Researcher: The surface this binder covers is an exposed strand, with neighbouring helices and loops, on a glycosyltransferase 2-like domain-containing protein from Chloroflexota. The binder is a 63-residue minibinder.

Target sequence: MGEAEAYNLALKQSRGQYILLLDSNNEVTGDIFTPLAKTLADKDIGITGSHGMTTEDLRHFEESATPQVDAIVGSCLAFRRALLRQVGLFDEQYRSSYYMDIDFNFAVRDAGFEVVVTPDLPLSQHAPQPDTSLSDSTRAEQQRLNKRNFYRFLEKWGSREDLLSDIDEDADEDNRDNEEDEDNEAE

Starting binder: MPKLNVYTIEGGKISKPISLEDALFKVIYKAKKKKGEKFPKYVLIDVTPETFEQALEIIRRLQ

Folding the sequences together gives this model.
């Protein structure tokens, strides 16, 4: 079954107050639960975690040092379970995990919530180890799935620059005159 | 007492629920990662206030 479908099976069975996704390359060195729960006590915050990313074009995401970000990375990602009633589950069109976490962040932002980094969590993150057991054909299939996920994300969110925090902060002029609009500088 | 639901998810496969102690010891906290031992890519943790206290006790004991 696809990756998002597997996560949704776990979410449907969950009964706690909070959901925490935690990548196994993290080492927990202290209390991560109390600070995450404290961040989520603010009902305007939908998602928190150990680090996040920002984007200017919804195509390129970069790690951010600031607490207000556009997306929380799925390696340590927490939310109130009750959020699922408002936002829904992960999009099961994501059969690999690539962009699945980012998609969920944007669904949460579209519902009117913020996503915020909780700083100074007692986590020690190890470098991901490559899976050297994968054949060339399996690796190519993973890349194909990842590329389809990227296009799925663009289809759903690629024109939603209104969801990015930076645009609202300095937008003083009414509605940019970009007909072509937004920066498809990349190509 | 409500049961903590900890799951491992890897390659579109989901585990049965495992204990918080097993998850923290083997998967999340100071588990040995060597010689072909594989750890799950993600661990989903269904957390409550009661499981906070249990998790803190386990972490303290492992220190």
């Amino acid at each position: 079954m696809g990756e998002a479908e597997a996560y949704n099976l776990a979410l449907k069975q969950s009964r706690g107050q909070y959901i925490l996704l935690l990548d196994s390359n993290n080492e927990v060195t202290g209390d991560i639960f109390t600070p995450l729960a404290k961040t989520l006590a603010d009902k305007d915050i939908g998602i928190t975690g150990s680090h996040g990313m920002t984007t200017e074009d919804l195509r390129h995401f970069e790690e951010s040092a600031t607490p207000q970000v556009d997306a929380i990375v799925g390696s340590c990602l927490a939310f109130r379970r009750a959020l699922l009633r408002q936002v829904g589950l992960f999009d099961e069109q994501y059969r690999s995990s690539y962009y699945m976490d980012i998609d969920f962040n944007f669904a949460v932002r579209d519902a009117g919530f913020e996503v915020v980094v909780t700083p100074d969590l007692p986590l020690s993150q190890h470098a991901p180890q490559p899976d050297t057991s994968l054949s060339d054909s399996t690796r190519a299939e993973q890349q194909r799935l990842n590329k389809r996920n990227f296009y799925r994300f663009l289809e759903k969110w690629g024109s939603r620059e209104d969801l990015l925090s930076d645009i609202d902060e300095d937008a003083d002029e009414d509605n940019r005159d970009n007909e072509e609009d937004e920066d498809n500088e990349a190509e | 007492m409500p049961k903590l639901n900890v799951y491992t998810i890897e390659g579109g496969k989901i585990s049965k629920p495992i204990s918080l102690e097993d998850a923290l010891f083997k998967v999340i906290y100071k588990a040995k990662k060597k010689k072909g031992e594989k750890f799950p890519k993600y661990v989903l943790i269904d957390v409550t206030p009661e499981t906070f206290e249990q998790a803190l006790e386990i972490i303290r004991r492992l220190q």

Modeller: All structures and effects here are computed, with no measurements behind them. The binder's second strand pairs with the target's backbone from Gln17 to Leu22. Each design is compared with the parent sequence, the best one so far.

Researcher: Binder Lys30 has no steady contact, and Tyr42 rests on target Tyr7. What happens to predicted affinity with Lys30 to Asn and Tyr42 to Phe?

Modeller: Predicted affinity holds steady, and the parent sequence stays. Both new residues graze target Ser24, and Phe42 also brushes Leu22. The Tyr42 hydroxyl seems dispensable here.

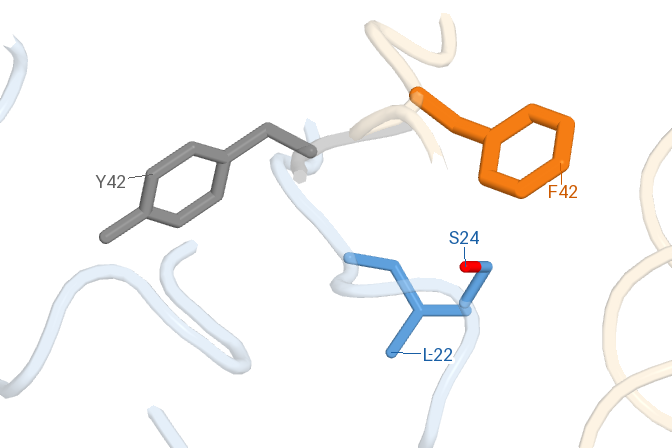
Tyr42 to Phe near target Leu22 and Ser24, with the old side chain gray, the new orange and target residues blue. In every panel, a dashed line is a polar contact in that particular model; the text counts only contacts that most of the models share.

Researcher: Binder Val47 pairs with the target strand and touches Phe33, while Phe52 contacts target Tyr18, Phe33 and Ala37. With Val47 to Phe and Phe52 to Gly, would modelled binding get stronger?

Modeller: Yes, it is predicted to strengthen, and both carry forward. Phe47 keeps the pairing and reaches target Tyr18, Ile19, Leu20 and Phe33, while Gly52 makes little contact. The new ring may fill hydrophobic space the old one vacates.

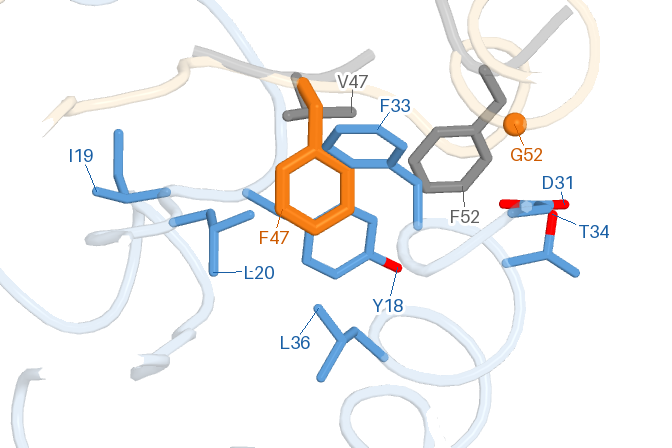
Val47 to Phe and Phe52 to Gly near target Tyr18, Leu20 and Phe33.

Researcher: Binder Lys3 has no stable contact, Pro49 lies against target Gln17 and Tyr18, and Gly52 skims Asp31, Phe33 and Thr34. Judge Lys3 to Tyr, Pro49 to Glu and Gly52 to Ile: does predicted binding drop?

Modeller: No, it climbs in the prediction, and all three join the parent sequence. Tyr3 covers target Arg15 and Gly16, the Glu49 backbone hydrogen-bonds to Gln17, and Ile52 meets Phe33. The added packing probably helps, though no replacement is isolated.

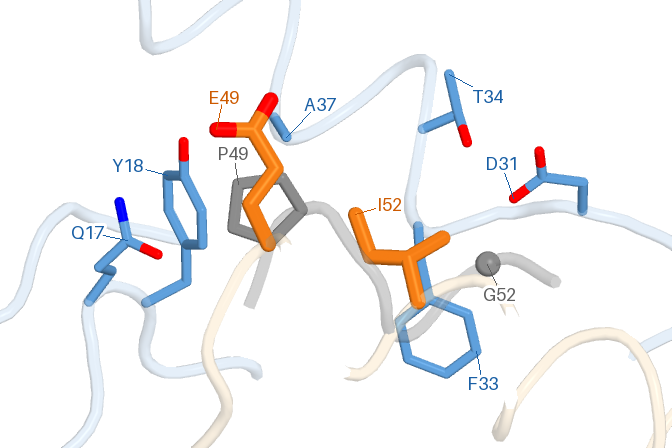
Pro49 to Glu and Gly52 to Ile near target Gln17, Tyr18 and Phe33.

Researcher: Binder Ile14 touches target Leu9 and Ala10, Phe47 touches Tyr18 and Phe33, and Gln54 has no partner. Do Ile14 to Val, Phe47 to Leu and Gln54 to Glu enhance predicted binding?

Modeller: No, they greatly reduce modelled binding. Val14 contacts target Ala6 and Leu9, and Glu54 stays free. Leu47 loses side-chain contact with Tyr18, suggesting that the ring matters.

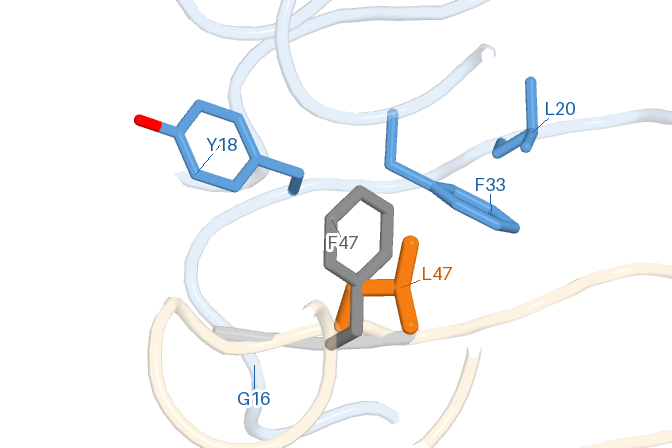
Phe47 to Leu near target Tyr18 and Phe33.

Researcher: Binder Tyr3 covers target Arg15 and Gly16, and Lys32 forms a salt bridge with Glu27 and touches His126. Suppose Tyr3 to Gln and Lys32 to Glu were present. Would the predicted binder be poorer?

Modeller: Yes, a much poorer one is predicted. Neither new residue holds a contact. Losing both the ring's packing and the charge pair could explain it.

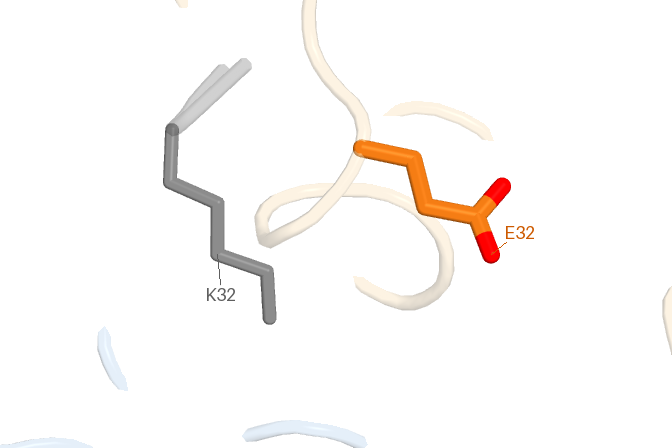
Lys32 to Glu, with no target residue close enough to draw.

Researcher: Binder Leu24 grazes target Val28, Ile45 pairs with Leu20 and touches Phe33, and Glu49 bonds to Gln17. What happens to computed affinity with Leu24 to Asn, Ile45 to Glu and Glu49 to Lys?

Modeller: Computed affinity falls sharply. The binder shifts, Glu45 moves to target Ser14, Arg15 and Gly16, and Asn24 and Lys49 lack partners. A charge probably cannot take Ile45's hydrophobic seat.

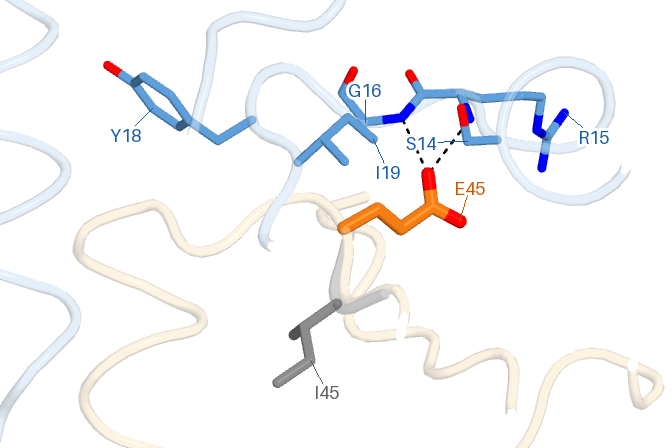
Ile45 to Glu near target Ser14, Arg15 and Gly16.

Researcher: Binder Leu20 brushes target Phe33, Tyr29 lies on Glu27, and Phe47 on Tyr18 and Phe33. With Leu20 to Val, Tyr29 to Lys and Phe47 to Tyr, would predicted binding strengthen?

Modeller: No, it is expected to stay about the same, so the parent sequence stands. Val20 and Lys29 make no steady contact, but Tyr47 keeps Phe47's partners. Either ring seems to fit.

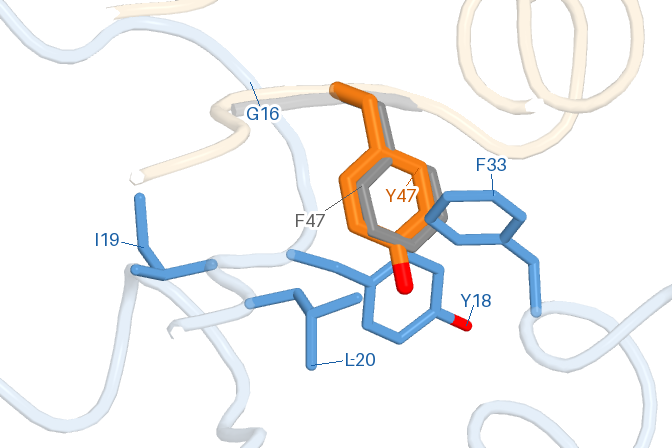
Phe47 to Tyr near target Tyr18 and Phe33.

Researcher: Binder Gly12 makes a backbone hydrogen bond to target Glu3, and Lys32 contacts Glu27 and His126. Judge Gly12 to Glu with Lys32 to Ile: does modelled binding drop?

Modeller: Yes, the predicted drop is steep. Both positions lose their contacts. Glycine may permit a loop shape that other residues strain, and isoleucine cannot form a salt bridge.

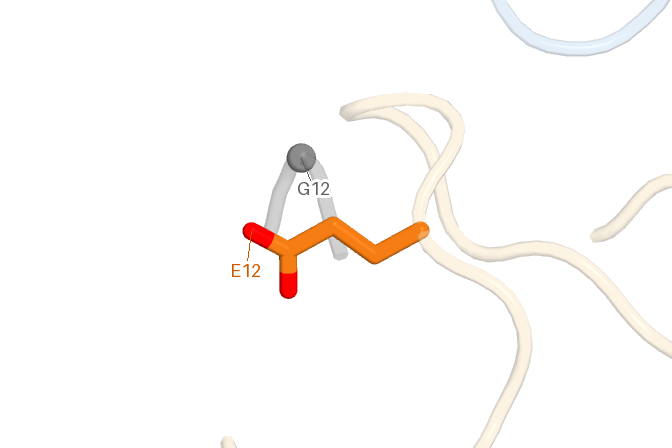
Gly12 to Glu, with no target residue near enough to show.

Researcher: Binder Leu20 grazes target Phe33, and Ile59 sits against Val28, Gly30 and Phe33. Do Leu20 to Tyr and Ile59 to Ala enhance computed binding?

Modeller: No, computed binding is far weaker. Tyr20 settles against target Phe33, but Ala59 reaches nothing. Alanine probably leaves a gap, though tyrosine's bulk could also contribute.

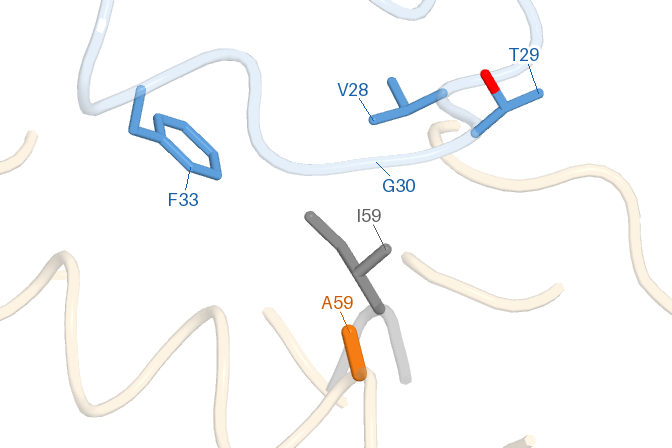
Ile59 to Ala near target Val28, Gly30 and Phe33.

Researcher: Binder Asp46 touches target Ser14 and Ile19 and hydrogen-bonds to the Arg15 and Gly16 backbone. Phe47 lies on Tyr18 and Phe33. Would Asp46 to Pro and Phe47 to Val make a poorer predicted binder?

Modeller: Yes, far poorer in the model. Pro46 only skims target Tyr18 and Ile19, and Val47 retains just the backbone pairing. Lost hydrogen bonds and lost packing probably both count.

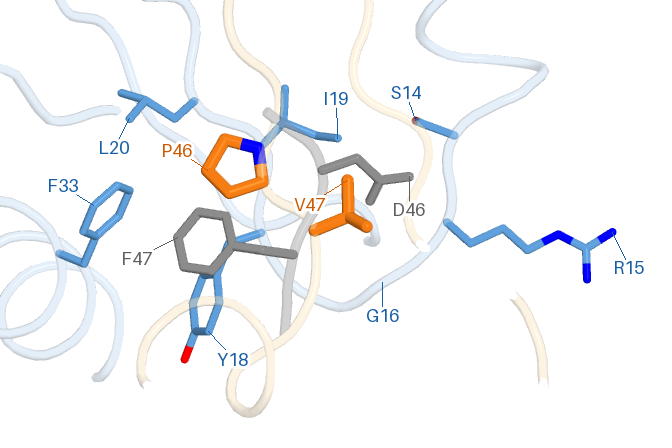
Asp46 to Pro and Phe47 to Val near target Arg15, Gly16, Tyr18 and Phe33.

Researcher: Binder Ile28 touches target Leu22, Ala55 touches Phe33, and Leu44 nestles among Ala10, Leu11, Ile19 and Leu21. What happens to predicted affinity with Ile28 to Val, Leu44 to Glu and Ala55 to Ile?

Modeller: Predicted affinity falls heavily. No reliable bound arrangement emerges, so new contacts are unknown. Burying Glu44's charge in a hydrophobic pocket is a plausible cause.

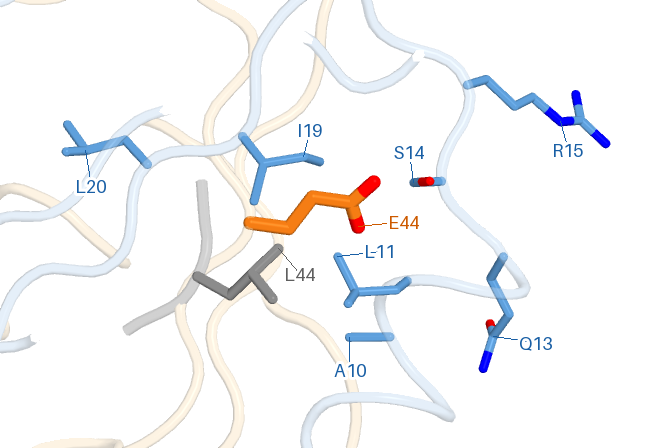
Leu44 to Glu, overlaid on the parent's pose near target Ala10, Leu11 and Ile19.

Researcher: Binder Leu20 skims target Phe33, Lys32 contacts Glu27 and His126, and Phe47 contacts Tyr18 and Phe33. With Leu20 to Phe, Lys32 to Leu and Phe47 to Leu, would modelled binding get stronger?

Modeller: No, it is predicted to weaken greatly instead. Phe20 leans on target Phe33, but Leu32 has no partner and Leu47's side chain misses Tyr18. Those losses may outweigh the added packing.

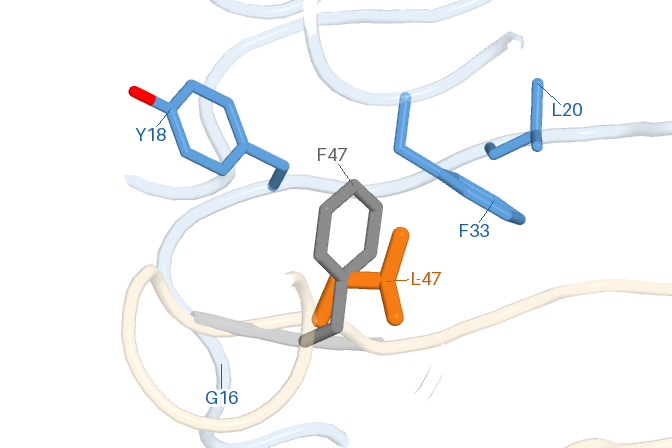
Phe47 to Leu beside target Tyr18, Leu20 and Phe33.

Researcher: Binder Ile52 rests on target Phe33, and Leu56 on Asp31. Judge Ile52 to Leu with Leu56 to Ile: does predicted binding drop?

Modeller: Yes, it drops sharply in the prediction. Both keep their partners, so the contacts do not explain it.

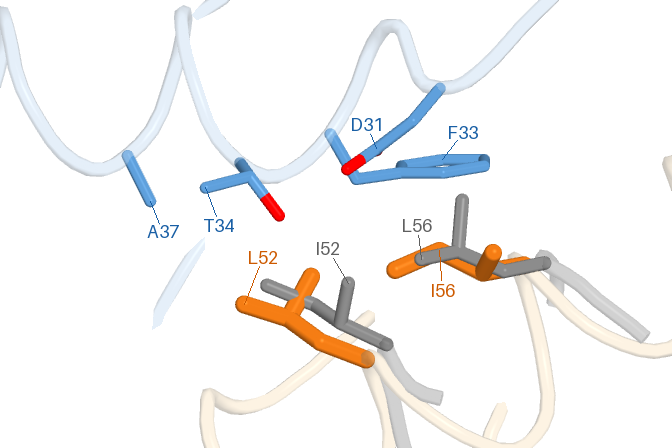
Ile52 to Leu and Leu56 to Ile near target Asp31 and Phe33.

Researcher: Binder Glu10 grazes target Glu3, Gly12 bonds to it, and Leu44 contacts Ala10, Leu11, Ile19 and Leu21. Do Glu10 to Asp, Gly12 to Tyr and Leu44 to Val enhance modelled binding?

Modeller: No, modelled binding is much reduced. Asp10 has no partner, and Tyr12 covers target Met1 to Glu3 without the hydrogen bond. Val44 touches Tyr7, Ala10 and Leu21 but misses Leu11 and Ile19, probably underfilling the pocket.

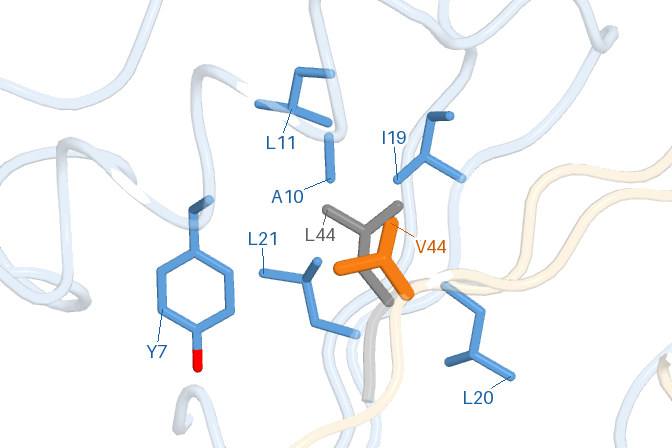
Leu44 to Val near target Ala10, Leu11, Ile19 and Leu21.

Researcher: Binder Ile14 touches target Leu9 and Ala10, while Phe25 and Glu37 lack steady contacts. Suppose Ile14 to Val, Phe25 to Leu and Glu37 to Asp were present. Would the predicted binder be poorer?

Modeller: No, a better one is predicted, and it becomes the parent sequence. Val14 keeps both partners and Leu25 has none. Asp37 hydrogen-bonds to target Ser24 and, through backbone, Asn25, which may explain the gain.

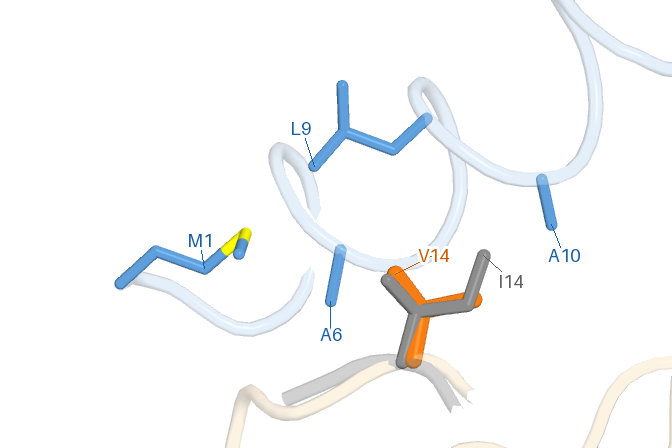
Ile14 to Val near target Leu9 and Ala10.

Researcher: Binder Val14 touches target Leu9 and Ala10, Asp37 bonds to Ser24 and Asn25, and Phe39 lies on Asp131 and Leu134. What happens to computed affinity with Val14 to Ile, Asp37 to Glu and Phe39 to Asp?

Modeller: Computed affinity falls. Ile14 keeps the same partners, Glu37 loses its bonds, and Asp39 merely grazes target Ser24. The losses at 37 and 39 are the likelier causes.

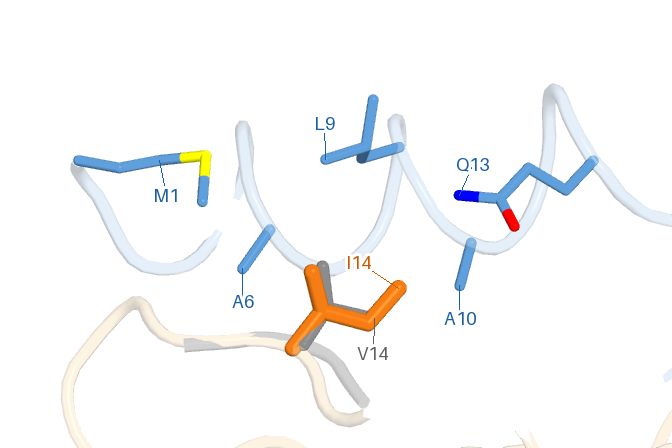
Val14 to Ile near target Leu9 and Ala10.

Researcher: Binder Asp37 bonds to target Ser24 and Asn25, Tyr42 touches Tyr7 and Asp23, and Thr48 touches Gly16 and Gln17. With Asp37 to Tyr, Tyr42 to Phe and Thr48 to Tyr, would predicted binding strengthen?

Modeller: No, it is expected to weaken greatly. Phe42 keeps its partners and Tyr48 adds a bond to target Arg15's backbone, but Tyr37 contacts nothing. Binder Tyr3 also loses target Gly16, perhaps crowded by Tyr48.

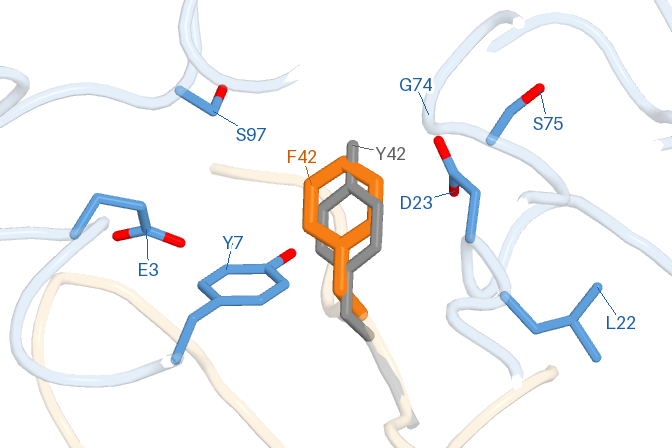
Tyr42 to Phe near target Tyr7 and Asp23.

Researcher: Binder Ile28 touches target Leu22, Asp46 bonds to the Arg15 and Gly16 backbone, and Thr48 touches Gly16 and Gln17. Judge Ile28 to Thr, Asp46 to Asn and Thr48 to Tyr: does modelled binding drop?

Modeller: Yes, modelled binding drops steeply. Thr28 leaves target Leu22, and Asn46 bonds to Ser14 and Arg15 but loses Gly16. Tyr48 keeps its partners while binder Tyr3 loses its own. Each change may contribute.

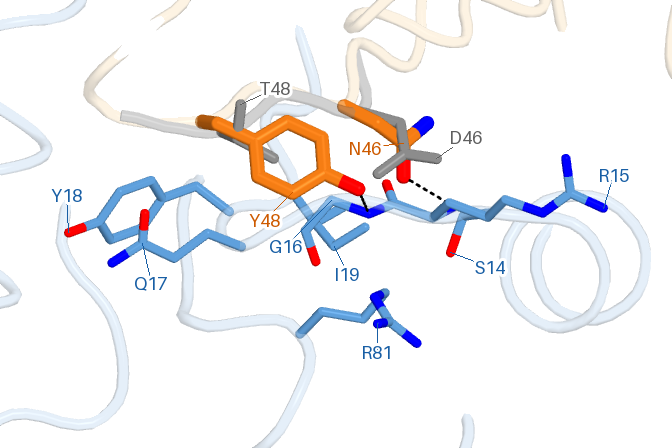
Asp46 to Asn and Thr48 to Tyr near target Ser14, Arg15, Gly16 and Gln17.

Researcher: Which design is best overall?

Modeller: The one carrying Lys3 to Tyr, Ile14 to Val, Phe25 to Leu, Glu37 to Asp, Val47 to Phe, Pro49 to Glu and Phe52 to Ile. It is predicted to bind far better than the start, with a confidently modelled interface.

Final binder: MPYLNVYTIEGGKVSKPISLEDALLKVIYKAKKKKGDKFPKYVLIDFTEETIEQALEIIRRLQ

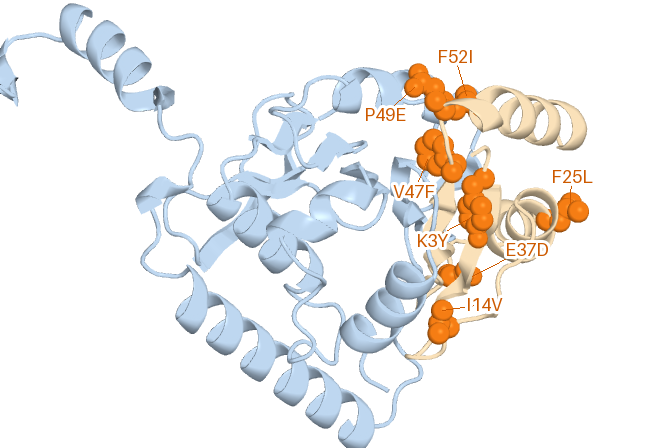
The final complex, with the target pale blue, the binder pale orange and side chains that differ from the start as orange spheres.

Researcher: What does this target want from a binder?

Modeller: The predictions favor a strand paired with target Gln17 to Leu22 and flanked by hydrophobic packing. Binder Leu44 fills the pocket at target Leu11, Ile19 and Leu21. An aromatic ring at 47 spans target Tyr18 and Phe33, with binder Ile45, Ile52 and Ile59 also surrounding Phe33.

At the edges, they favor binder Gly12, Asp37 and Asp46 for hydrogen bonds, and Tyr3 over target Arg15 and Gly16. Lys32 seems worth keeping, although its salt bridge is not evident in the final model.

Since replacements came in groups, these preferences are inferences. The predictions argue against charges at binder positions 44 and 45, smaller side chains at 44, 47 and 59, and tyrosine at 48.